User: I'm looking at a 68-residue minibinder against a bacterial YlxR family protein; the target sequence may be only one domain of it. Here are the two chains.
Target sequence: MKTGRKKPGHIPERTCIGCNGKFAKSTLVRFVLTKDENLLADPLQSKPGRGVYLCKKMSCTEQAVKRKRLNRAFRRNLRDEVYNELMKAVKSYE
Starting binder sequence: QDLYNMSIYYRDKNGKYHRAIVQKKKVTKKEIEKYVKEFIKKNPDAKYIYVDAEDVYGDGYYEELYEQ

A model of the two together, with the target as the first chain:
Amino acid sequence: MKTGRKKPGHIPERTCIGCNGKFAKSTLVRFVLTKDENLLADPLQSKPGRGVYLCKKMSCTEQAVKRKRLNRAFRRNLRDEVYNELMKAVKSYE
Amino acid sequence: QDLYNMSIYYRDKNGKYHRAIVQKKKVTKKEIEKYVKEFIKKNPDAKYIYVDAEDVYGDGYYEELYEQ
Repeated sequence: MKTGRKKPGHIPERTCIGCNGKFAKSTLVRFVLTKDENLLADPLQSKPGRGVYLCKKMSCTEQAVKRKRLNRAFRRNLRDEVYNELMKAVKSYE
Repeated sequence: QDLYNMSIYYRDKNGKYHRAIVQKKKVTKKEIEKYVKEFIKKNPDAKYIYVDAEDVYGDGYYEELYEQ
């Protein structure tokens, strides 16, 4: 038997930068940028600071890469290697 | 300067989830830090204080967890 009663709460939603859909953040993958402008996956969604979210499917990542959505989201021109790392990271979730 | 729509969530001393601020519009990061500092001062029993801020353009999210 559960020891306590949890009050239902608002589950935070995030916009996927690939498809622009809004989903519960638990269904999405989060990424942050290091000081050296390298991409870092955040599977626990616990890293402080500015991050972006994507659906766990490659089509959303392909759209974000095509439209350079990380550049806008992180307010800087990011290297092609960052986008390649994004593709590799999301592929590992599928 | 980035503007956010900010929420603050926390758990009380019994582990119960609360929404202290929901969607406070168009705040800067500096204002977020001020609201969090004020919230912590007013609520010493709050645990796992979570800041959840969507930028006004919807392309990024500022998030931070404060433990006390």
How does the starting design sit?

Expert: Mostly through its fourth and fifth strands and the loop between them, against a target surface rich in arginine and lysine. Binder D52, D55 and D59 form salt bridges with target arginines, as D2 does near the start of the chain. In strand 5, Y61 packs on target R14 and Y53, and E63 pairs backbone to backbone with target G49. Every structure and every verdict on binding here is computed from the modelled interface; nothing has been measured in the lab.

User: Take R19V+D59N+Y62N. In the binder, loop residue R19 packs on target H10, loop residue D59 forms salt bridges with R50, R72 and R75, and Y62 in strand 5 packs on G49. Does this mutant help or hurt?

Expert: Hurts, by a large predicted margin. The model finds no dependable placement for it, so there are no new contacts to read. One likely factor is D59N, which removes a negative charge facing three arginines, but the three replacements are not separated.

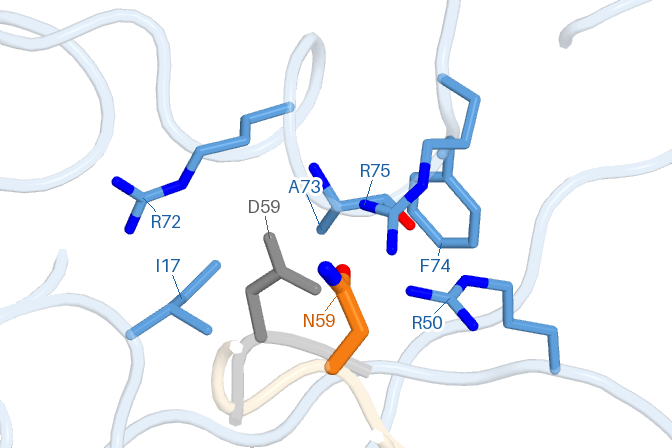
Close-up of D59N laid onto the earlier design's pose, with the old side chain gray, the new one orange and target residues including R50, R72 and R75 blue. In every panel, a dashed line is a polar contact in that particular model; a bond that most other predictions lack is treated as absent in the text.

User: Would swapping the working design for the D2E+Y62D mutant improve predicted binding? D2 sits in a loop and forms a salt bridge with target R75; Y62 still packs on G49.

Expert: No, a large predicted setback, again without a trustworthy pose. D2E keeps the negative charge, so charge loss at that position can't be the reason. Y62D gives up an aromatic ring, which may matter, though the pair was only tried together.

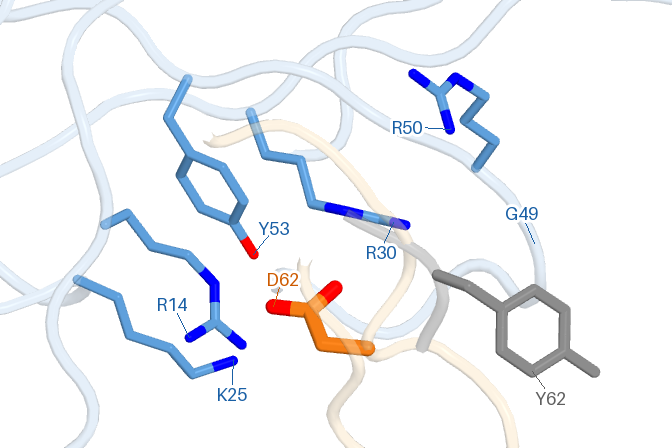
Close-up of Y62D laid onto the earlier design's pose, with target residues including G49, R50 and Y53.

User: Rate D2F+Y50F+E63Q: helps, hurts or neutral? D2 has its salt bridge with R75. Y50, in strand 4, hydrogen-bonds to K25. E63 forms salt bridges with R14, K25 and R30, touches Y53, and pairs with G49 through the backbone.

Expert: Helps, a plain predicted improvement, and this mutant becomes the working design. F2 now packs on target R50, F74 and R75. Q63 packs on R30 and its side chain hydrogen-bonds to the backbone of Q45 and K47, while the backbone pairing with G49 stays. F50 has no lasting contact with the target. The new aromatic packing and hydrogen bonds plausibly outweigh the lost salt bridges, but the gain belongs to the trio.

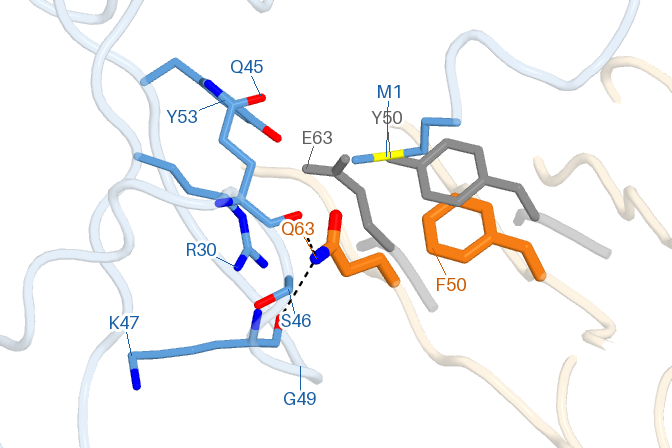
Close-up of E63Q and Y50F, with target residues including R30, Q45, K47 and G49.

User: Next, E54N+D55E+G60Y. In the working design, E54 in strand 4 only grazes K22, its neighbour D55 packs on and forms a salt bridge with R50, and loop residue G60 lightly touches R50 and G51. Does it help or hurt?

Expert: Hurts, and heavily, by prediction; the binder's placement is no longer reliable. D55E preserves the charge. G60Y puts a bulky ring where there was no side chain at all, so crowding is a reasonable suspicion, not a proven cause.

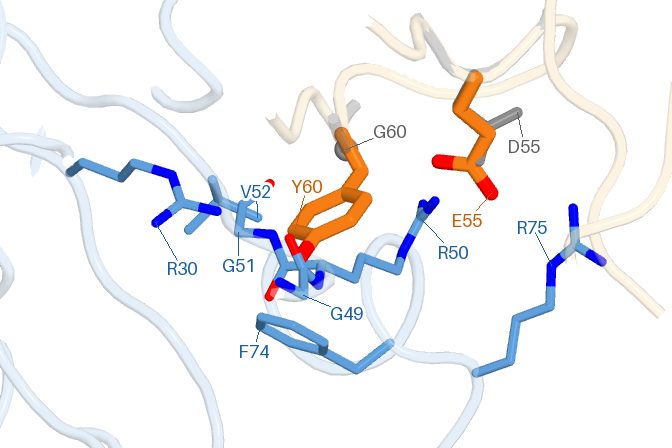
Close-up of G60Y and D55E laid onto the earlier design's pose, with target residues including R50, G51 and R75.

User: Would the Q1M+D59Y+G60I mutant improve on the working design? Q1 hydrogen-bonds to R75 through its own backbone, D59 now forms a salt bridge with R72 and packs on A73, and G60 has its light contacts.

Expert: No, a large predicted setback, with no settled interface to inspect. D59Y swaps an acid for an uncharged ring beside a basic patch, which probably costs attraction. How much Q1M or G60I adds is unknown.

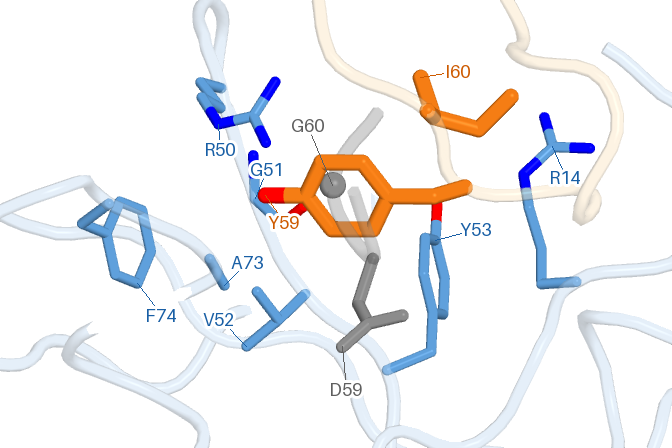
Close-up of D59Y and G60I laid onto the earlier design's pose, with target residues including R50, G51 and A73.

User: Rate F2H+F50Y+D59E. F2 packs on R50, F74 and R75, F50 has no steady partner, and D59 holds R72 and A73.

Expert: Hurts, far worse by prediction, and the model can't place it with confidence. F50Y restores the starting residue and D59E keeps the acid. F2H trades a greasy ring for a more polar one, which may suit F74 less well, but the mutant doesn't isolate it.

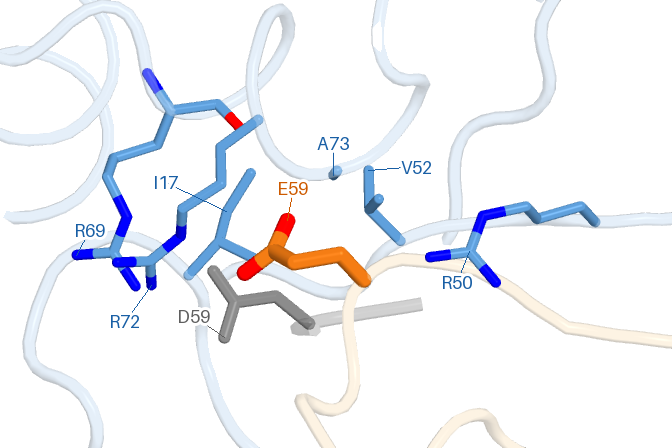
Close-up of D59E laid onto the earlier design's pose, with target residues including R50, R72 and A73.

User: What about Y17M+D52G+E54L? Y17 in strand 2 has no steady contact, D52 in strand 4 forms a salt bridge with R14, and E54 brushes K22. Help or hurt?

Expert: Hurts, strongly, in the predictions, and no reliable set of contacts replaces the old ones. Two acids facing basic target residues disappear together, so lost charge attraction is the likeliest reason. Y17M offers no clue from its contacts.

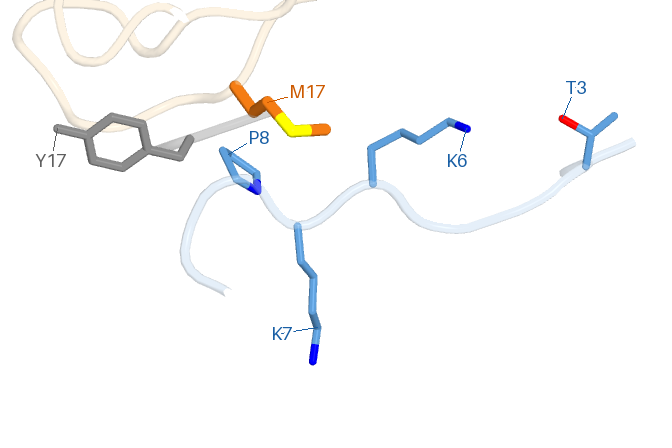
Close-up of Y17M, with target residues T3, K6, K7 and P8.

User: Would D52Y+Y62I be an improvement on the working design? That replaces the acid paired with R14 and the tyrosine packed on G49.

Expert: No, it's a large predicted setback, with the pose left uncertain. D52Y removes the charge that R14 pairs with, a probable cost. Y62I also exchanges an aromatic for an aliphatic side chain, and the two effects can't be told apart.

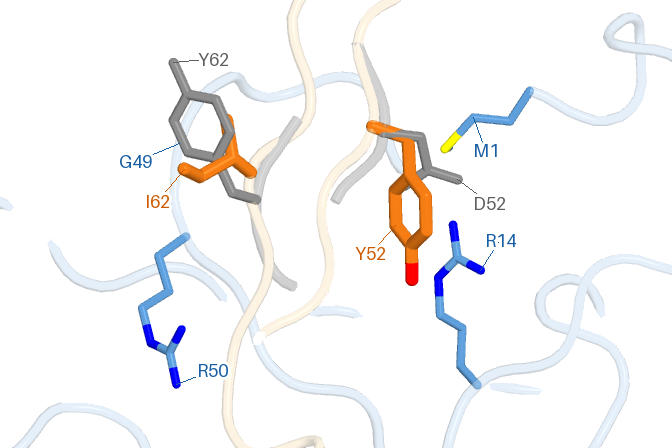
Close-up of D52Y and Y62I laid onto the earlier design's pose, with target residues including R14, G49 and R50.

User: Rate Y4K+Q63E+E64R. Y4 in strand 1 hydrogen-bonds to R50, Q63 holds R30 and the backbone of Q45, K47 and G49, and E64, next along strand 5, lightly touches P48 and G49.

Expert: Hurts, by a wide predicted margin, and the model offers no firm interface. Q63E returns to the starting residue. Y4K and E64R both add positive charge against an already basic target, with K4 close to R50, so repulsion is a sensible inference.

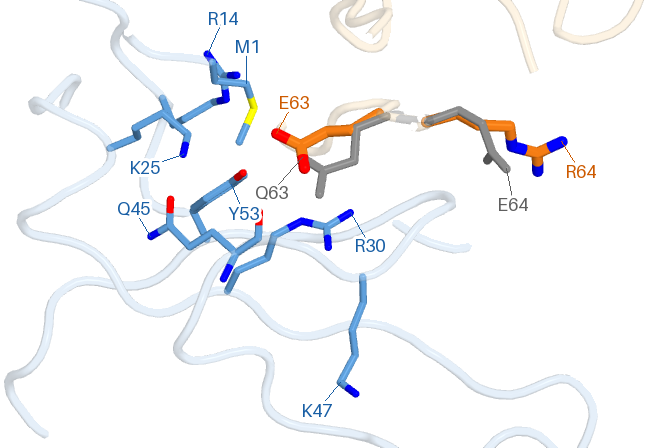
Close-up of Q63E and E64R laid onto the earlier design's pose, with target residues including R30, Q45 and K47.

User: Then Y4F+D52E+Q63S: gentler chemistry at the R50 contact, the R14 salt bridge and the Q63 hydrogen bonds. Does it help or hurt?

Expert: Hurts, again heavily as predicted, with no dependable pose. Y4F loses the hydroxyl and with it the means to hydrogen-bond to R50; S63 is polar but shorter than glutamine. Either could contribute, while D52E at least keeps its charge.

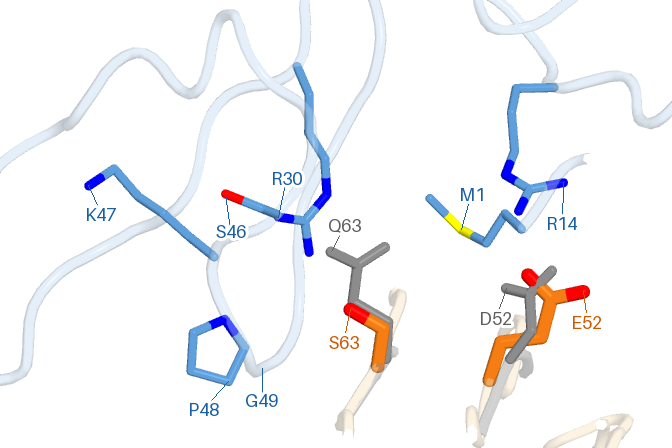
Close-up of Q63S and D52E laid onto the earlier design's pose, with target residues including R14, R30, K47 and G49.

User: Would the F2L+D55E+E64Q mutant beat the working design? F2 packs on R50, F74 and R75, D55 pairs with R50, and E64 has only its faint contacts.

Expert: No, it's predicted to be far worse, and its placement is unreliable. L2 is still hydrophobic but has no aromatic ring, which may weaken the packing around F74. D55E and E64Q changed alongside it, so that remains a guess.

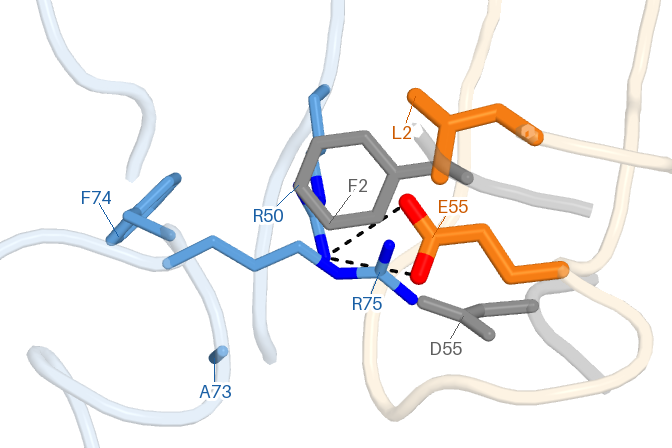
Close-up of F2L and D55E, with target residues R50, A73, F74 and R75.

User: Rate F2V+Y61N+E64Q. Besides F2 and E64, this changes Y61 in strand 5, which packs on R14 and Y53, hydrogen-bonds through its side chain to the backbone of T15, and pairs with G51 through its backbone.

Expert: Hurts, by a large predicted margin, with nothing firm to read at the interface. The mutant discards aromatic rings at both F2 and Y61, so lost packing is the likely theme, though neither replacement is tested alone.

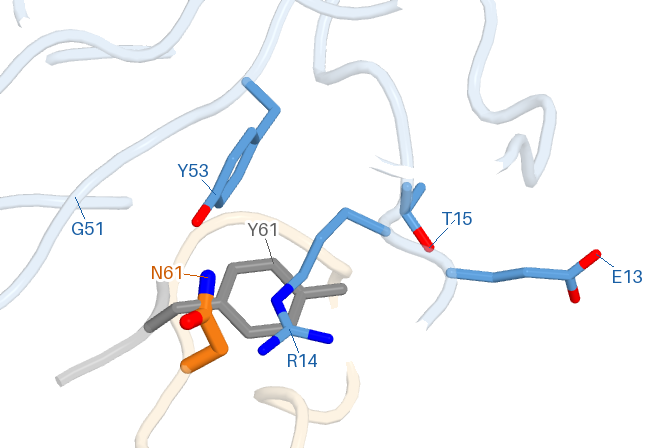
Close-up of Y61N, with target residues E13, R14, T15, G51 and Y53.

User: Now Y61F+Y62H, which keeps a ring at both positions. Y61 has the contacts just described and Y62 packs on G49. Help or hurt?

Expert: Hurts, and by a lot, according to the predictions; the pose isn't trustworthy. F61 lacks the hydroxyl needed for the side-chain hydrogen bond to T15, a plausible reason. Y62H may contribute as well.

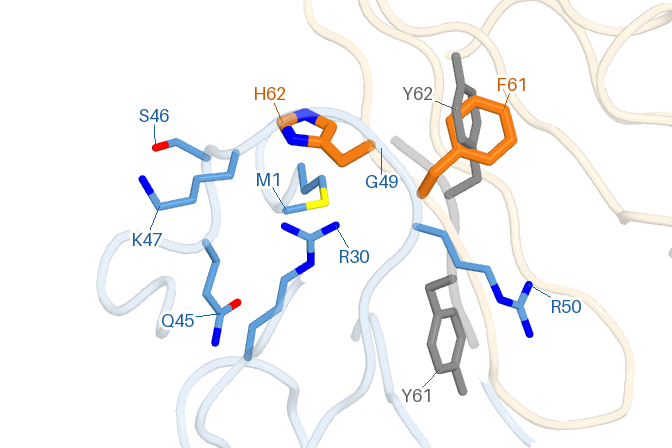
Close-up of Y61F and Y62H laid onto the earlier design's pose, with target residues including Q45, K47, G49 and R50.

User: Would R19K+D52E+Y62H improve predicted binding? R19 has no steady contact now, D52 pairs with R14, and Y62 sits on G49.

Expert: No, a large predicted setback, and no confident arrangement emerges. R19K and D52E both preserve charge, so charge loss doesn't explain it. The contacts leave the cause open.

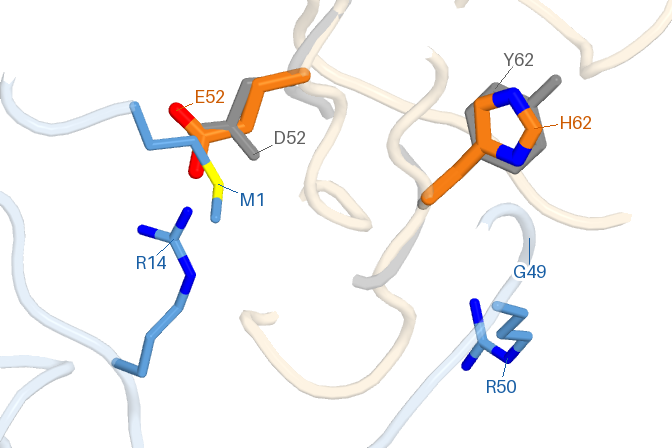
Close-up of D52E and Y62H laid onto the earlier design's pose, with target residues M1, R14, G49 and R50.

User: Rate F2M+Y9F+D52P. F2 and D52 have their usual partners; Y9 in strand 1 has no steady target contact.

Expert: Hurts, far worse by prediction, with the binder's position unresolved. D52P removes the acid opposite R14, and M2 is hydrophobic without a ring. The lost charge is the simpler explanation, but not an isolated one.

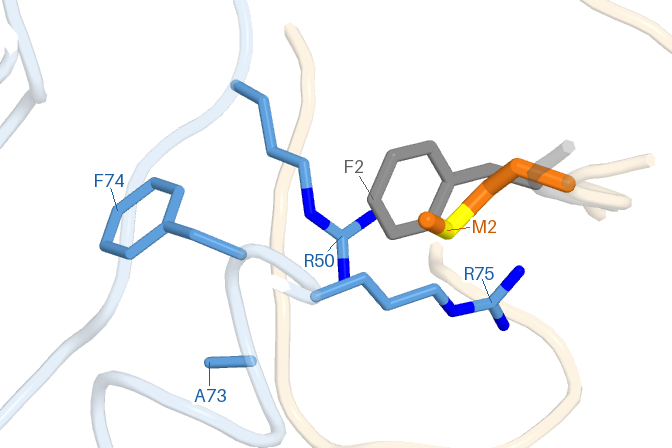
Close-up of F2M laid onto the earlier design's pose, with target residues R50, A73, F74 and R75.

User: Y9L+E64R touches only the edges: Y9 has no steady contact and E64 just skims P48 and G49. Does it help or hurt?

Expert: Hurts, and the predicted loss is large, with no reliable pose. Such slight contacts don't account for a drop of that size. Reversing the charge at E64 beside a basic target may be part of it.

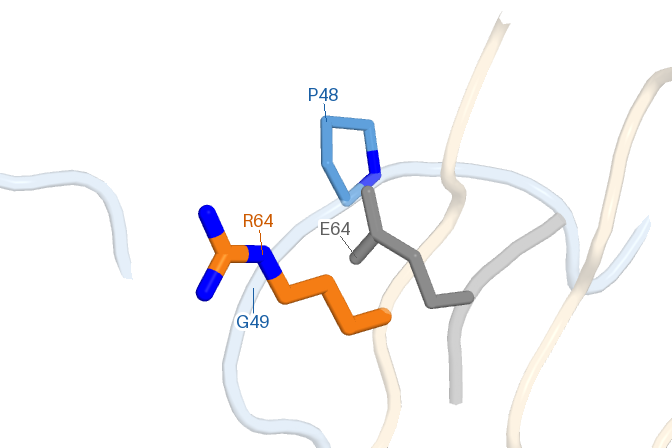
Close-up of E64R, with target residues P48 and G49.

User: Would F50W+E54Y+G60T be a step up from the working design? F50 has no steady contact, E54 grazes K22, and G60 lightly meets R50 and G51.

Expert: No, it's predicted to be far worse, and the modelled placement can't be relied on. E54Y removes an acid near K22, a possible cost. With such weak starting contacts, the interface doesn't really explain the scale of the loss.

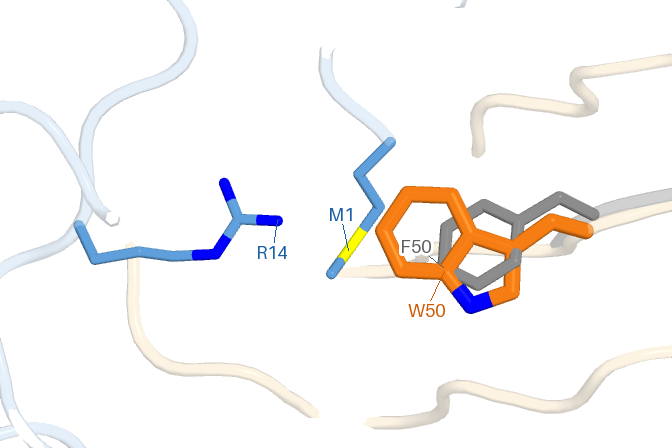
Close-up of F50W laid onto the earlier design's pose, with target residues M1 and R14.

User: Rate Y9G+F50M, two positions with no steady target contact in the working design.

Expert: Helps, a plain predicted improvement, so this mutant becomes the working design. Neither G9 nor M50 gains a steady contact; what appears is a hydrogen bond between Y61 and T15 itself, beyond the one to T15's backbone. Any benefit from the replacements is therefore indirect, and the contacts don't show how it arises.

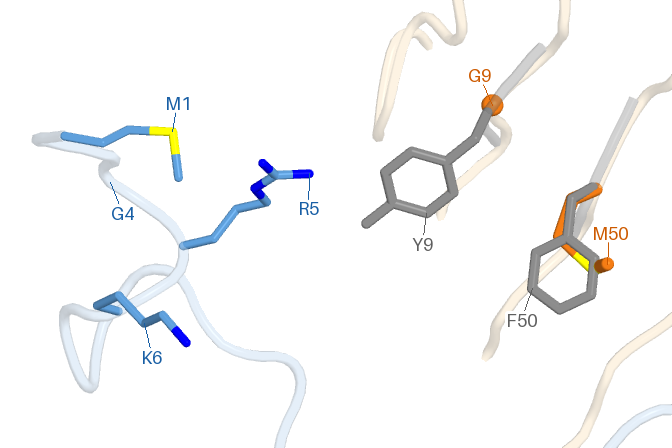
Close-up of Y9G and F50M, with target residues M1, G4, R5 and K6.

User: Finally, Y62D+Q63Y on top of that. Y62 packs on G49; Q63 packs on R30, hydrogen-bonds to the backbone of Q45 and K47, and pairs with G49. Help or hurt?

Expert: Hurts, by a large predicted margin. The binder shifts, and F2 loses its packing on F74. D62 still packs on G49, but Y63 has only light contacts where Q63 was well anchored. Losing glutamine's hydrogen bonds is the likeliest reason, with Y62D's share unknown.

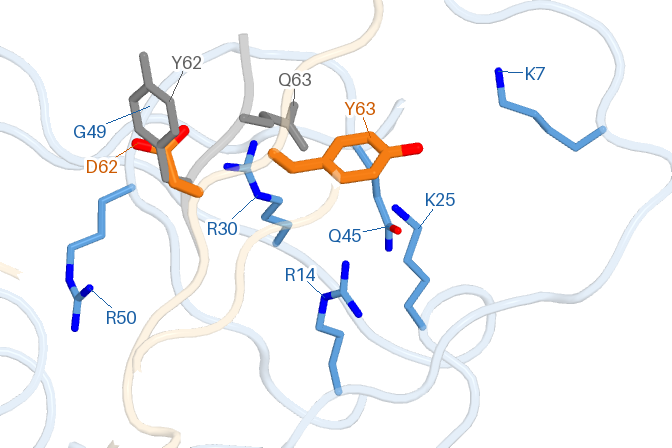
Close-up of Q63Y and Y62D, with target residues including R30, Q45, G49 and R50.

User: So which design ends up best?

Expert: The Y9G+F50M mutant, predicted to be far better than the start. It differs from the starting design by D2F, Y9G, Y50M and E63Q.
Final binder sequence: QFLYNMSIGYRDKNGKYHRAIVQKKKVTKKEIEKYVKEFIKKNPDAKYIMVDAEDVYGDGYYQELYEQ

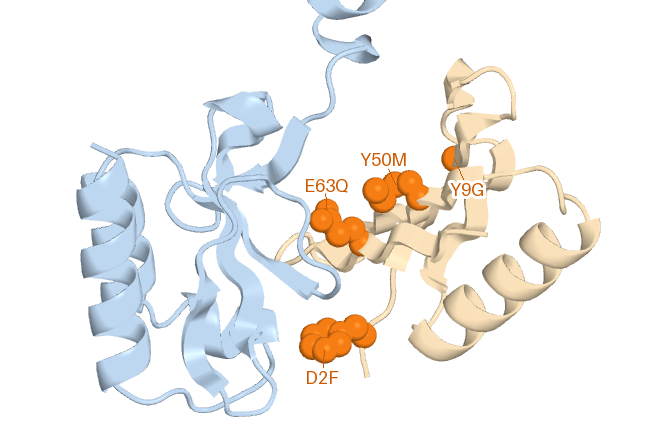
The whole final complex, with the target pale blue, the binder pale orange and the side chains that differ from the start shown as orange spheres.

User: What does this target want from a binder?

Expert: The predictions favor acids facing its arginines and lysines, with aromatic and hydrogen-bonding side chains between them. D52 pairs with R14, E54 with K22, D55 with R50 and R75, and D59 with R50. Even charge-preserving swaps to glutamate at 52, 55 and 59 fall in losing mutants, so aspartate is the safer choice there, though never tested alone.

At position 2, phenylalanine is favored, packing on R50, F74 and R75; histidine, leucine, valine and methionine all appear in losing groups. Y61 seems to need both ring and hydroxyl, since Y61N and Y61F each sit in a losing pair or trio. Y4 offers R50 a hydrogen bond. Q63 suits the backbone of Q45 and K47, and glutamate, serine and tyrosine there all come with losses. Keep Y62 on G49 too: every mutant replacing it is predicted worse, for reasons still unclear.

Avoid adding positive charge near this basic surface, as Y4K and E64R do, and be wary of giving G60 a side chain. Positions 9 and 50 touch nothing steadily, yet glycine and methionine there accompany a gain, so residues away from the contacts deserve testing. Most replacements were tried in groups, so treat these as leanings, best checked one at a time.